# Designing a minibinder against a COQ10 START domain protein

The target was the coenzyme Q-binding protein COQ10 START domain-containing protein from Enterobacteriaceae.

Target sequence: MYVIFKPIQNRIDMAYIKYFISVPYSVEQMFNLVNDINSYTKFLPGCNVSKILEKNNNELIAEMNIVSNGIVRSLITHNFFINNKSISILLVKGPFKSFYGYWEFIPITSTVSRIEYSSHYEFKSIFIEKIFNHIFKNKYKNIITAFISRAHVIYGTYRIL

Starting binder sequence: MKLPKKEKKAKLREKFLTPEGRPKPEFLPEVPGASSDDDLPPEVRERRRKFFRELNEELKKLF

This is the structural model for those sequences.
């Protein structure tokens, strides 16, 4: 079982993760969900600010805050996207030595898609890593699970008419 | 006074990334079947660490 990040280890080191799953939603539905930065406060644990600072047809800059025990940690990302196909996430500011995320949206049918997420990350300290893992472990196994759970809420698999 | 951020961001993308925003293969070759860092040979792990640290440091310079 994984939280958004790998289980905590006794070393400060680079981590690489890759997850994938097929879902009964189109690539458009899933891409729009992940690229809707402003909605993250509705479902991501600890996130009380998430907003787009700049956006054009193929990139955006976003700001997010993660709050734990009254301490606010800001993140600023620079995302590049190809509509309905991919989102890459580069970290401009945040509690990482390095961070890179990549979403891929692969059509299986017009109503079913395969979603892939991969990430490289290295926290600035093991203390920060423990805080982030604690925030998410009580709700989601990993980042894909968080967005799939959100997709069920807003698209409703059992409400397909 | 600052240079246009759009042009600087484009130069960074063209240097390090494919049009899709993935690391260019000449910097980080794929490791088939790898799904975690435990699946990566040590030299590949070190190349990834250096690459992503450099990429993020160059990005920070634009802001």
């Amino acid at each position: 079982m994984y939280v958004i990040f790998k289980p905590i280890q006794n070393r400060i080191d680079m981590a690489y993760i890759k997850y994938f799953i097929s879902v009964p939603y189109s690539v458009e539905q899933m891409f729009n969900l992940v690229n809707d930065i402003n909605s993250y406060t509705k479902f991501l644990p600890g996130c009380n600010v998430s907003k787009i600072l700049e956006k054009n047809n193929n990139e955006l800059i976003a700001e997010m805050n993660i709050v734990s025990n009254g301490i606010v940690r800001s993140l600023i990302t620079h995302n590049f996207f190809i509509n309905n196909k991919s989102i890459s996430i580069l970290l401009v500011k945040g509690p990482f030595k390095s961070f890179y995320g990549y979403w891929e949206f692969i059509p299986i049918t017009s109503t079913v898609s395969r979603i892939e997420y991969s990430s490289h990350y290295e926290f600035k300290s093991i203390f920060i890593e423990k805080i982030f893992n604690h925030i998410f472990k009580n709700k989601y196994k990993n980042i894909i699970t968080a967005f799939i759970s959100r997709a069920h809420v807003i698209y409703g698999t059992y409400r397909i008419l | 006074m600052k240079l246009p951020k759009k042009e600087k961001k484009a130069k960074l993308r063209e240097k390090f990334l494919t049009p899709e925003g993935r690391p260019k293969p000449e910097f980080l070759p794929e490791v088939p079947g790898a799904s975690s860092d435990d699946d990566l040979p040590p030299e590949v792990r070190e190349r990834r660490r250096k690459f992503f640290r450099e990429l993020n440091e160059e990005l920070k310079k634009l802001f």

All structures and outcomes described here came from computation, not from experiment.

## The first helix and the long loop

Trial 1 changed the binder's Arg22 to His, Pro23 to Tyr and Leu40 to Met. Arg22 had rested on the target's Tyr102 and formed a salt bridge with Glu104, while Pro23 touched Tyr100 and Leu40 touched Tyr16. Following these substitutions, predicted binding was severely impaired. No reliable binding arrangement emerged, so the damage could not be traced to any one change.

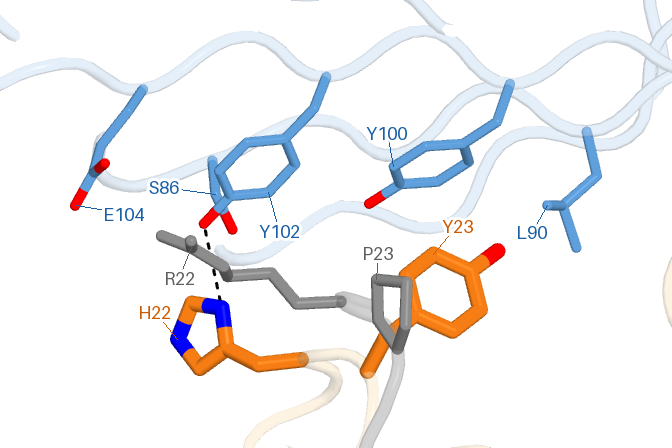
Arg22 to His and Pro23 to Tyr near the target's Tyr100, Tyr102 and Glu104, with old side chains gray, new ones orange and target residues blue. Each close-up shows one of several predicted models, with close polar atoms joined by dashes; the text follows the consensus of the predictions, so the two can differ.

Trial 2 changed Lys9 to Glu, Arg13 to Ile and Pro23 to Arg. In the first helix, Lys9 and Arg13 both paired with the target's Glu59 and touched His78 and Phe80, respectively; Pro23 lay on Tyr100. In simulations, the variant bound far less favorably than the working design, still the starting sequence. Its placement was uncertain, but replacing two positive charges with an acid and a hydrocarbon beside Glu59 may have contributed.

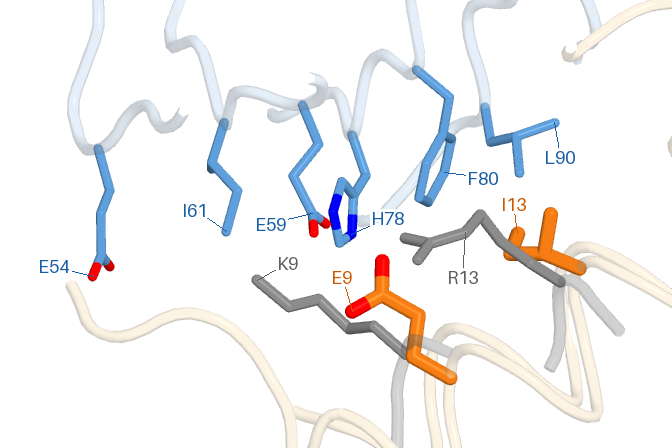
Lys9 to Glu and Arg13 to Ile near the target's Glu59, His78 and Phe80.

Trial 3 changed Leu12 to Met, Leu17 to Val and Leu40 to Glu. Leu12 had no lasting target contact, Leu17 grazed the target's Phe80 and Leu90, and Leu40 lay against Tyr16. The variant was predicted to bind much less avidly. None of the new residues held a contact, and the binder's Ser35 and Asp37 lost backbone hydrogen bonds to the target's Lys18 and Tyr16. A charge at position 40 may have loosened this loop, though it was not tested alone.

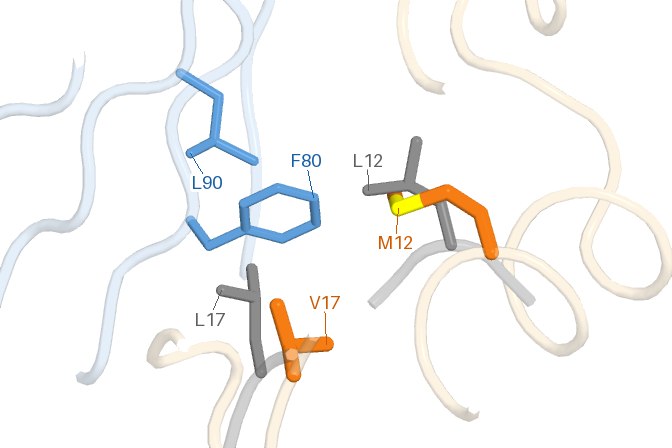
Leu17 to Val and Leu12 to Met, with the target's Phe80 and Leu90.

Trial 4 changed only Arg13 to Lys, at the position touching the target's Glu59 and Phe80. Predicted binding was essentially unchanged, and the substitution was not kept. Lysine still lay against Phe80 but made no salt bridge, suggesting that this ion pair contributed little.

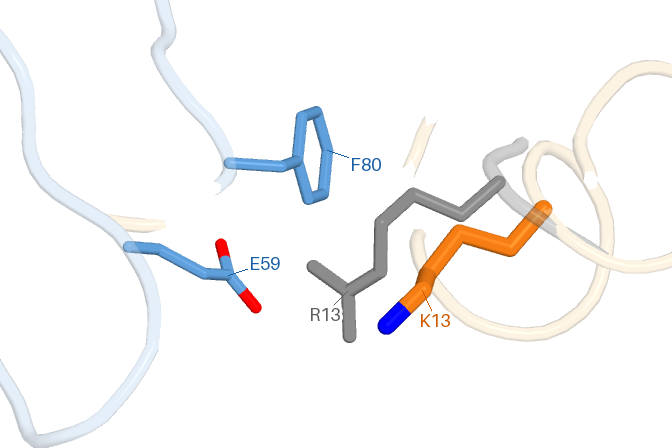
Arg13 to Lys beside the target's Glu59 and Phe80.

Trial 5 changed Arg13 to Trp, Gly21 to Gln and Lys60 to Met. Arg13 contacted the target's Glu59 and Phe80, the Gly21 backbone hydrogen-bonded to Tyr100, and Lys60 only brushed Val92. The modelled variant bound far less favorably and could not be placed with confidence. Glycine permits backbone shapes that other residues resist, so its loss was one possible cause, as was tryptophan's bulk.

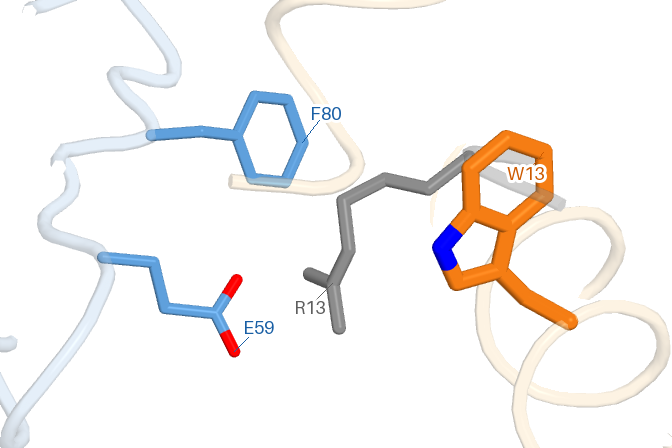
Arg13 to Trp, overlaid on the working design's pose, near the target's Glu59 and Phe80.

## The second helix and the loop contacts

Trial 6 changed Phe52 to Val in the second helix, where the ring lay against the target's Tyr100 and His120. The variant was predicted to bind less avidly than the working design. Valine touched both residues and also the target's Met14, Ser98 and Phe99. More neighbors did not mean a better fit: a small branched side chain probably could not replace the broad aromatic face, and valine also suits helices poorly.

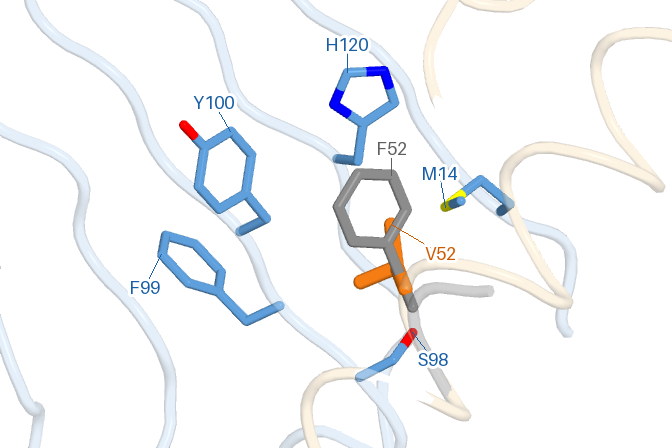
Phe52 to Val among the target's Met14, Ser98, Phe99, Tyr100 and His120.

Trial 7 changed Arg22 to Leu, replacing the residue that touched the target's Tyr102 and paired with Glu104. Following this substitution, the complex showed impaired predicted binding. Leucine kept the Tyr102 contact but could not form the salt bridge, which suggested that the charge mattered here.

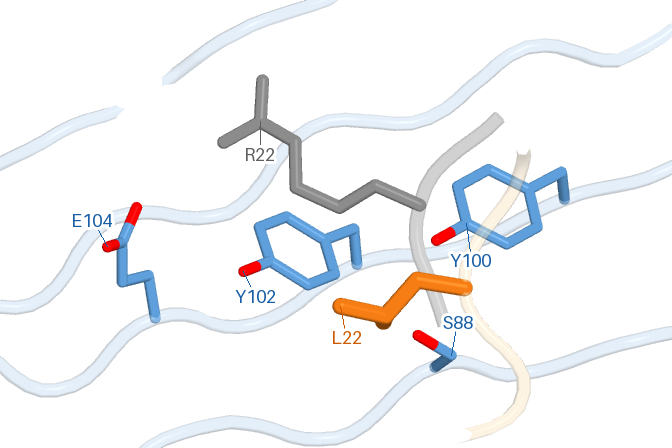
Arg22 to Leu near the target's Tyr102 and Glu104.

Trial 8 changed Glu20 to Ile, Arg22 to Ala and Asp37 to Arg. Glu20 touched the target's Ile82, and Arg22 engaged Tyr102 and Glu104. Asp37 touched Ala15, hydrogen-bonded to the Tyr16 backbone and paired with Lys6, all on the target. In simulations, the variant bound far less favorably, with no dependable pose. Shortening residue 22 and reversing the charge at 37 were both plausible causes.

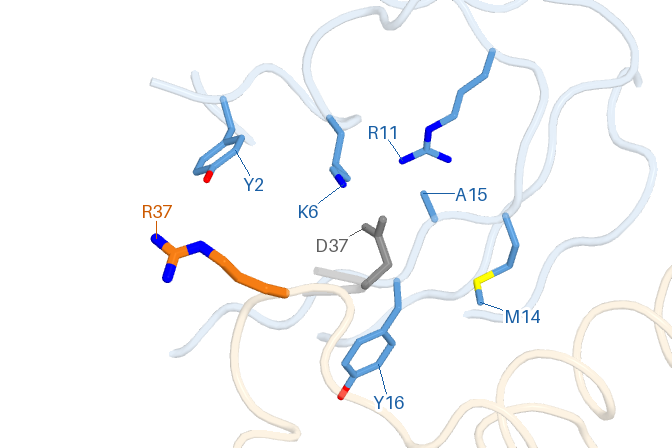
Asp37 to Arg, overlaid on the working design's pose, near the target's Lys6, Ala15 and Tyr16.

Trial 9 changed Arg22 to Phe, again at the contact with the target's Tyr102 and Glu104. The variant was expected to bind less avidly. The ring spread across the target's Ile82, Ser86, Ile87, Ser88 and Tyr102, but the salt bridge disappeared, as did the contact between the binder's Arg13 and the target's Phe80. As with leucine, nonpolar packing apparently could not make up for the missing charge.

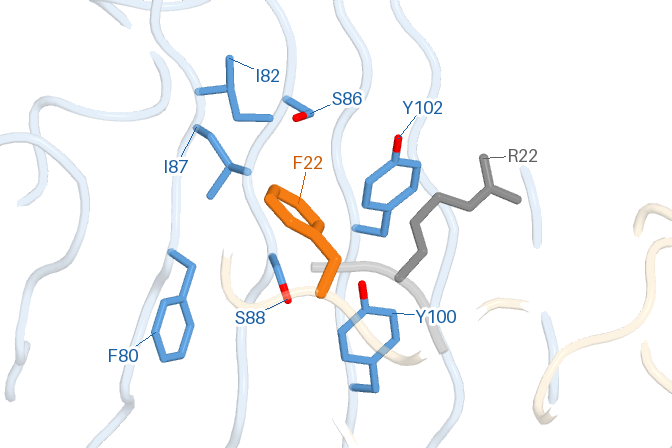
Arg22 to Phe among the target's Ile82, Ser86, Ser88 and Tyr102.

Trial 10 changed Ala34 to Ile, at a loop position that lightly touched the target's Tyr16 and Lys18. Computed binding was about the same, and alanine was retained. Isoleucine settled against Tyr16, while the binder's Ser35 and Asp37 lost their links to the target's Lys18 and Lys6. Gains and losses may have cancelled.

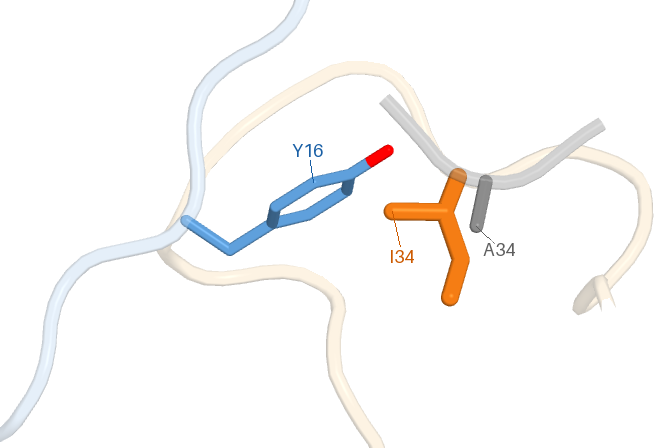
Ala34 to Ile beside the target's Tyr16.

Trial 11 changed Arg13 to Gln, Arg49 to His and Arg53 to Glu. Arg13 contacted the target's Glu59 and Phe80; Arg49 and Arg53 both paired with Glu122, although Arg53 also lay near the positive Lys97. The modelled variant bound far less favorably. Gln13 scarcely reached Phe80, His49 touched the target's Met14, and Glu53 sat close to Glu122. Exchanging two salt bridges there for a repulsion probably hurt, though the substitutions were not separated.

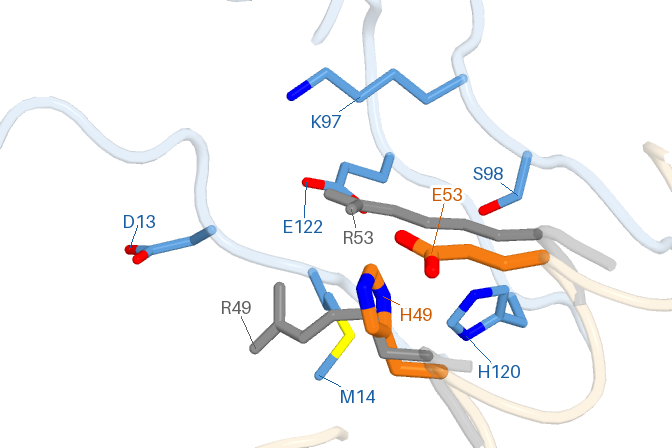
Arg49 to His and Arg53 to Glu near the target's Met14, Lys97 and Glu122.

Trial 12 changed Lys9 to Glu, Arg13 to Gln and Arg22 to Tyr. The first two had formed salt bridges with the target's Glu59, and the third with Glu104. The variant was expected to bind much less avidly. No trustworthy complex was obtained, but removing the positive partners of both glutamates offered a reasonable explanation.

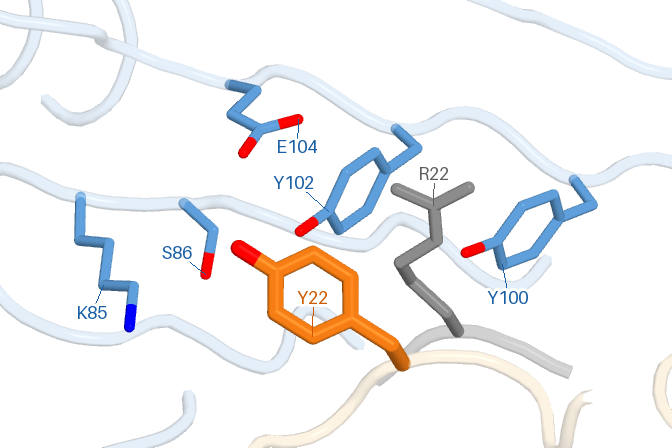
Arg22 to Tyr, overlaid on the working design's pose, near the target's Tyr102 and Glu104.

## The target's surface from Glu59 to Ile82

Trial 13 changed Glu20 to Val, in the loop touching the target's Ile82. Following this substitution, predicted binding improved greatly, and the variant became the working design. Valine kept the Ile82 contact, where a nonpolar side chain was plausibly a better match. Farther away, the binder's Leu3 reached the target's Leu53, and the binder's Arg13 gained packing and a hydrogen bond with His78, so the benefit may not have been purely local.

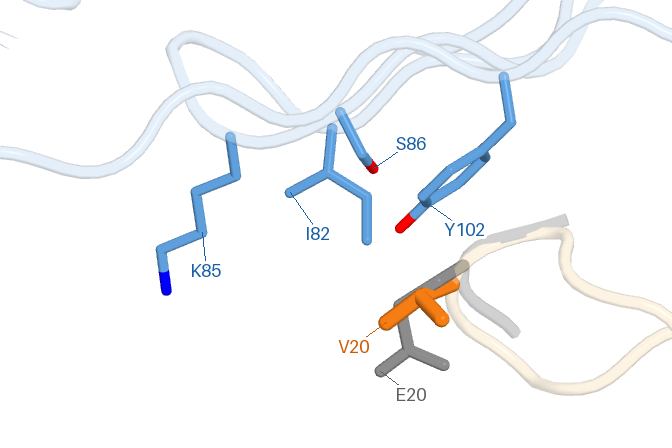
Glu20 to Val near the target's Ile82, Ser86 and Tyr102.

Trial 14 changed Lys9 to Phe, Arg13 to Lys and Val20 to Glu. In the new working design, Lys9 paired with the target's Glu54 and Glu59 and touched His78; Arg13 contacted Glu59, His78 and Phe80; and Val20 touched Ile82. In simulations, the variant bound about as favorably, and it was not adopted. Phe9 lay against the target's Glu59, His78, Phe80 and Leu90, Lys13 kept only Phe80, and the Glu20 backbone hydrogen-bonded to Ser86. The ring's packing may have offset the loss of valine and the salt bridges.

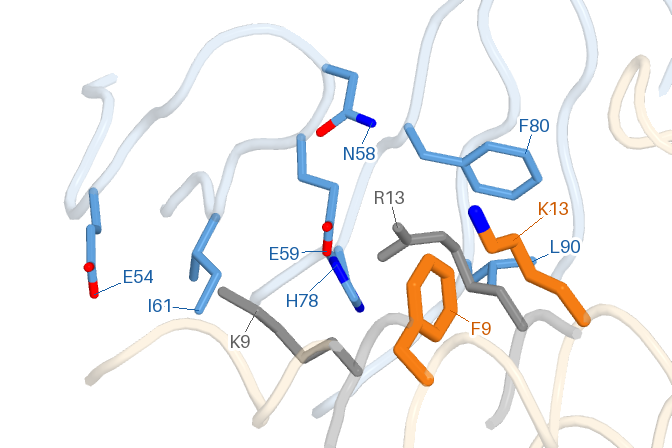
Lys9 to Phe and Arg13 to Lys near the target's Glu59, His78, Phe80 and Leu90.

Trial 15 changed Lys9 to Phe, Val20 to Glu and Leu28 to Val. Lys9 contacted the target's Glu54, Glu59 and His78, Val20 touched Ile82, and Leu28 had no persistent partner. The variant was predicted to bind more avidly and became the working design. Phe9 covered the same patch as in trial 14, and the Glu20 backbone hydrogen-bonded to the target's Ser86 and Tyr102. The binder's Met1 again reached the target's Ile61 and Val92, and its Leu3 bonded to Glu54 through the backbone. Only Arg13 and Val28 distinguished this variant from the previous one, so either or both could have mattered. Val28 made no steady contact, leaving any role for it unexplained.

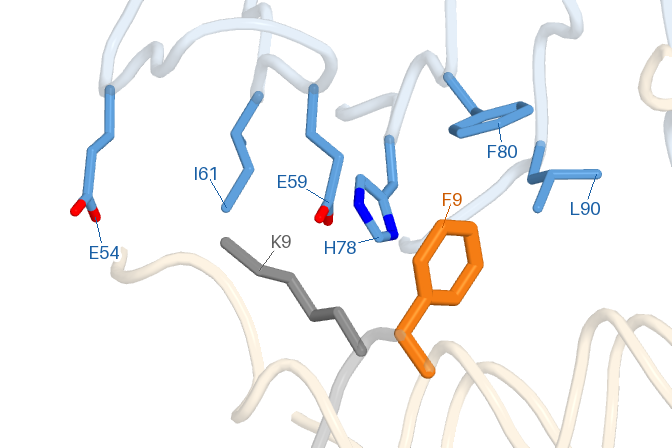
Lys9 to Phe among the target's Glu59, His78, Phe80 and Leu90.

## The aromatic positions on the helices

Trial 16 changed Phe9 to Met, Phe52 to Trp and Lys60 to Leu. Phe9 covered the target's Glu59, His78, Phe80 and Leu90, Phe52 lay on Tyr100 and His120, and Lys60 grazed Val92. Following these substitutions, predicted binding was severely impaired. Met9 retained only His78, whereas Trp52 kept both partners and added a hydrogen bond to His120, and Leu60 packed against Val92. The binder's Glu20 and Asp37 also lost polar contacts. Reduced packing at position 9 was a likely contributor, but tryptophan's size could not be excluded.

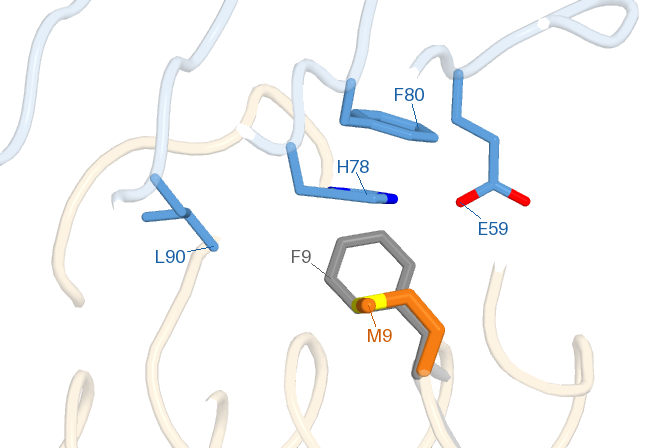
Phe9 to Met near the target's Glu59, His78, Phe80 and Leu90.

Trial 17 changed Phe52 to Glu, at the contact with the target's Tyr100 and His120. The modelled variant bound far less favorably. Glutamate touched and hydrogen-bonded to His120 but lost Tyr100, and the binder's Arg45 and Arg48 lost contacts with the target's Met14. One hydrogen bond was probably poor compensation for placing a charge where a ring had packed.

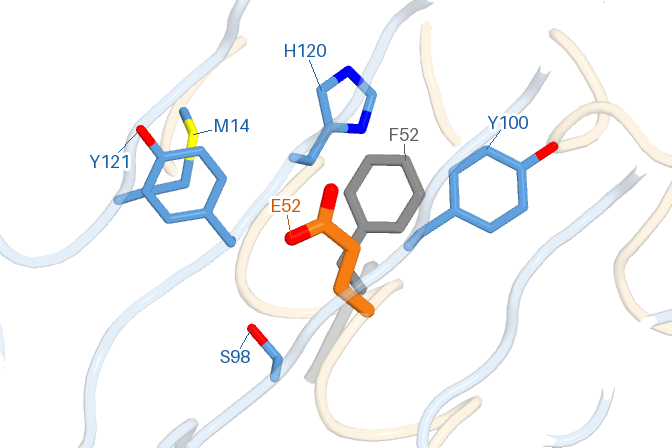
Phe52 to Glu near the target's Met14, Tyr100 and His120.

## What the target wants from a binder

The best design came from trial 15. It carried Lys9 to Phe and Leu28 to Val, with position 20 back at its original glutamate. It was predicted to bind far better than the starting design, through a confidently modelled interface.

Final binder sequence: MKLPKKEKFAKLREKFLTPEGRPKPEFVPEVPGASSDDDLPPEVRERRRKFFRELNEELKKLF

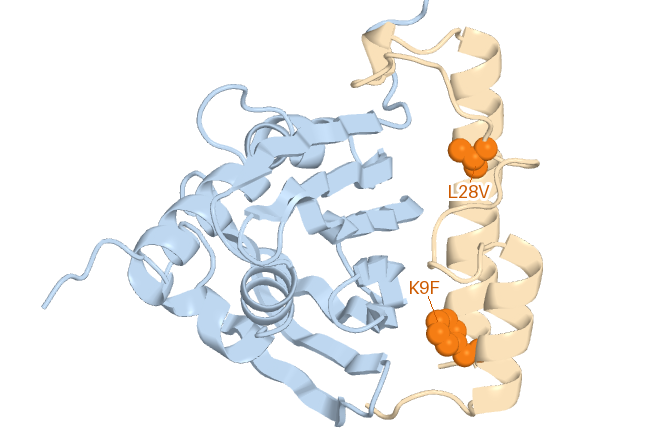
The final complex, with the target pale blue, the binder pale orange and the side chains that differ from the start as orange spheres.

The predictions favored phenylalanine at two binder positions: 52, against the target's Tyr100 and His120, and 9, against His78, Phe80 and Leu90. Single substitutions supported the first, whereas the second was only tested in combinations. They also favored arginine at 22, reaching the target's Glu104, and, less directly, arginines at 49 and 53 beside Glu122.

Valine was favored at binder position 20 in the starting background, although glutamate served in the design with Phe9. Position 13 accepted arginine or lysine against the target's Phe80 without needing a salt bridge. The binder's Gly21 and Pro23 by the target's Tyr100, and its Asp37 and Leu40 by Tyr16, seemed worth preserving, though none was changed alone.

The predictions argued against a small or acidic residue at binder position 52, against trading the charge at 22 for nonpolar bulk, and, more tentatively, against acids facing the target's Glu59 or Glu122. Additional contacts were no guarantee of better predicted binding when they came at the cost of a well-matched ring or ion pair.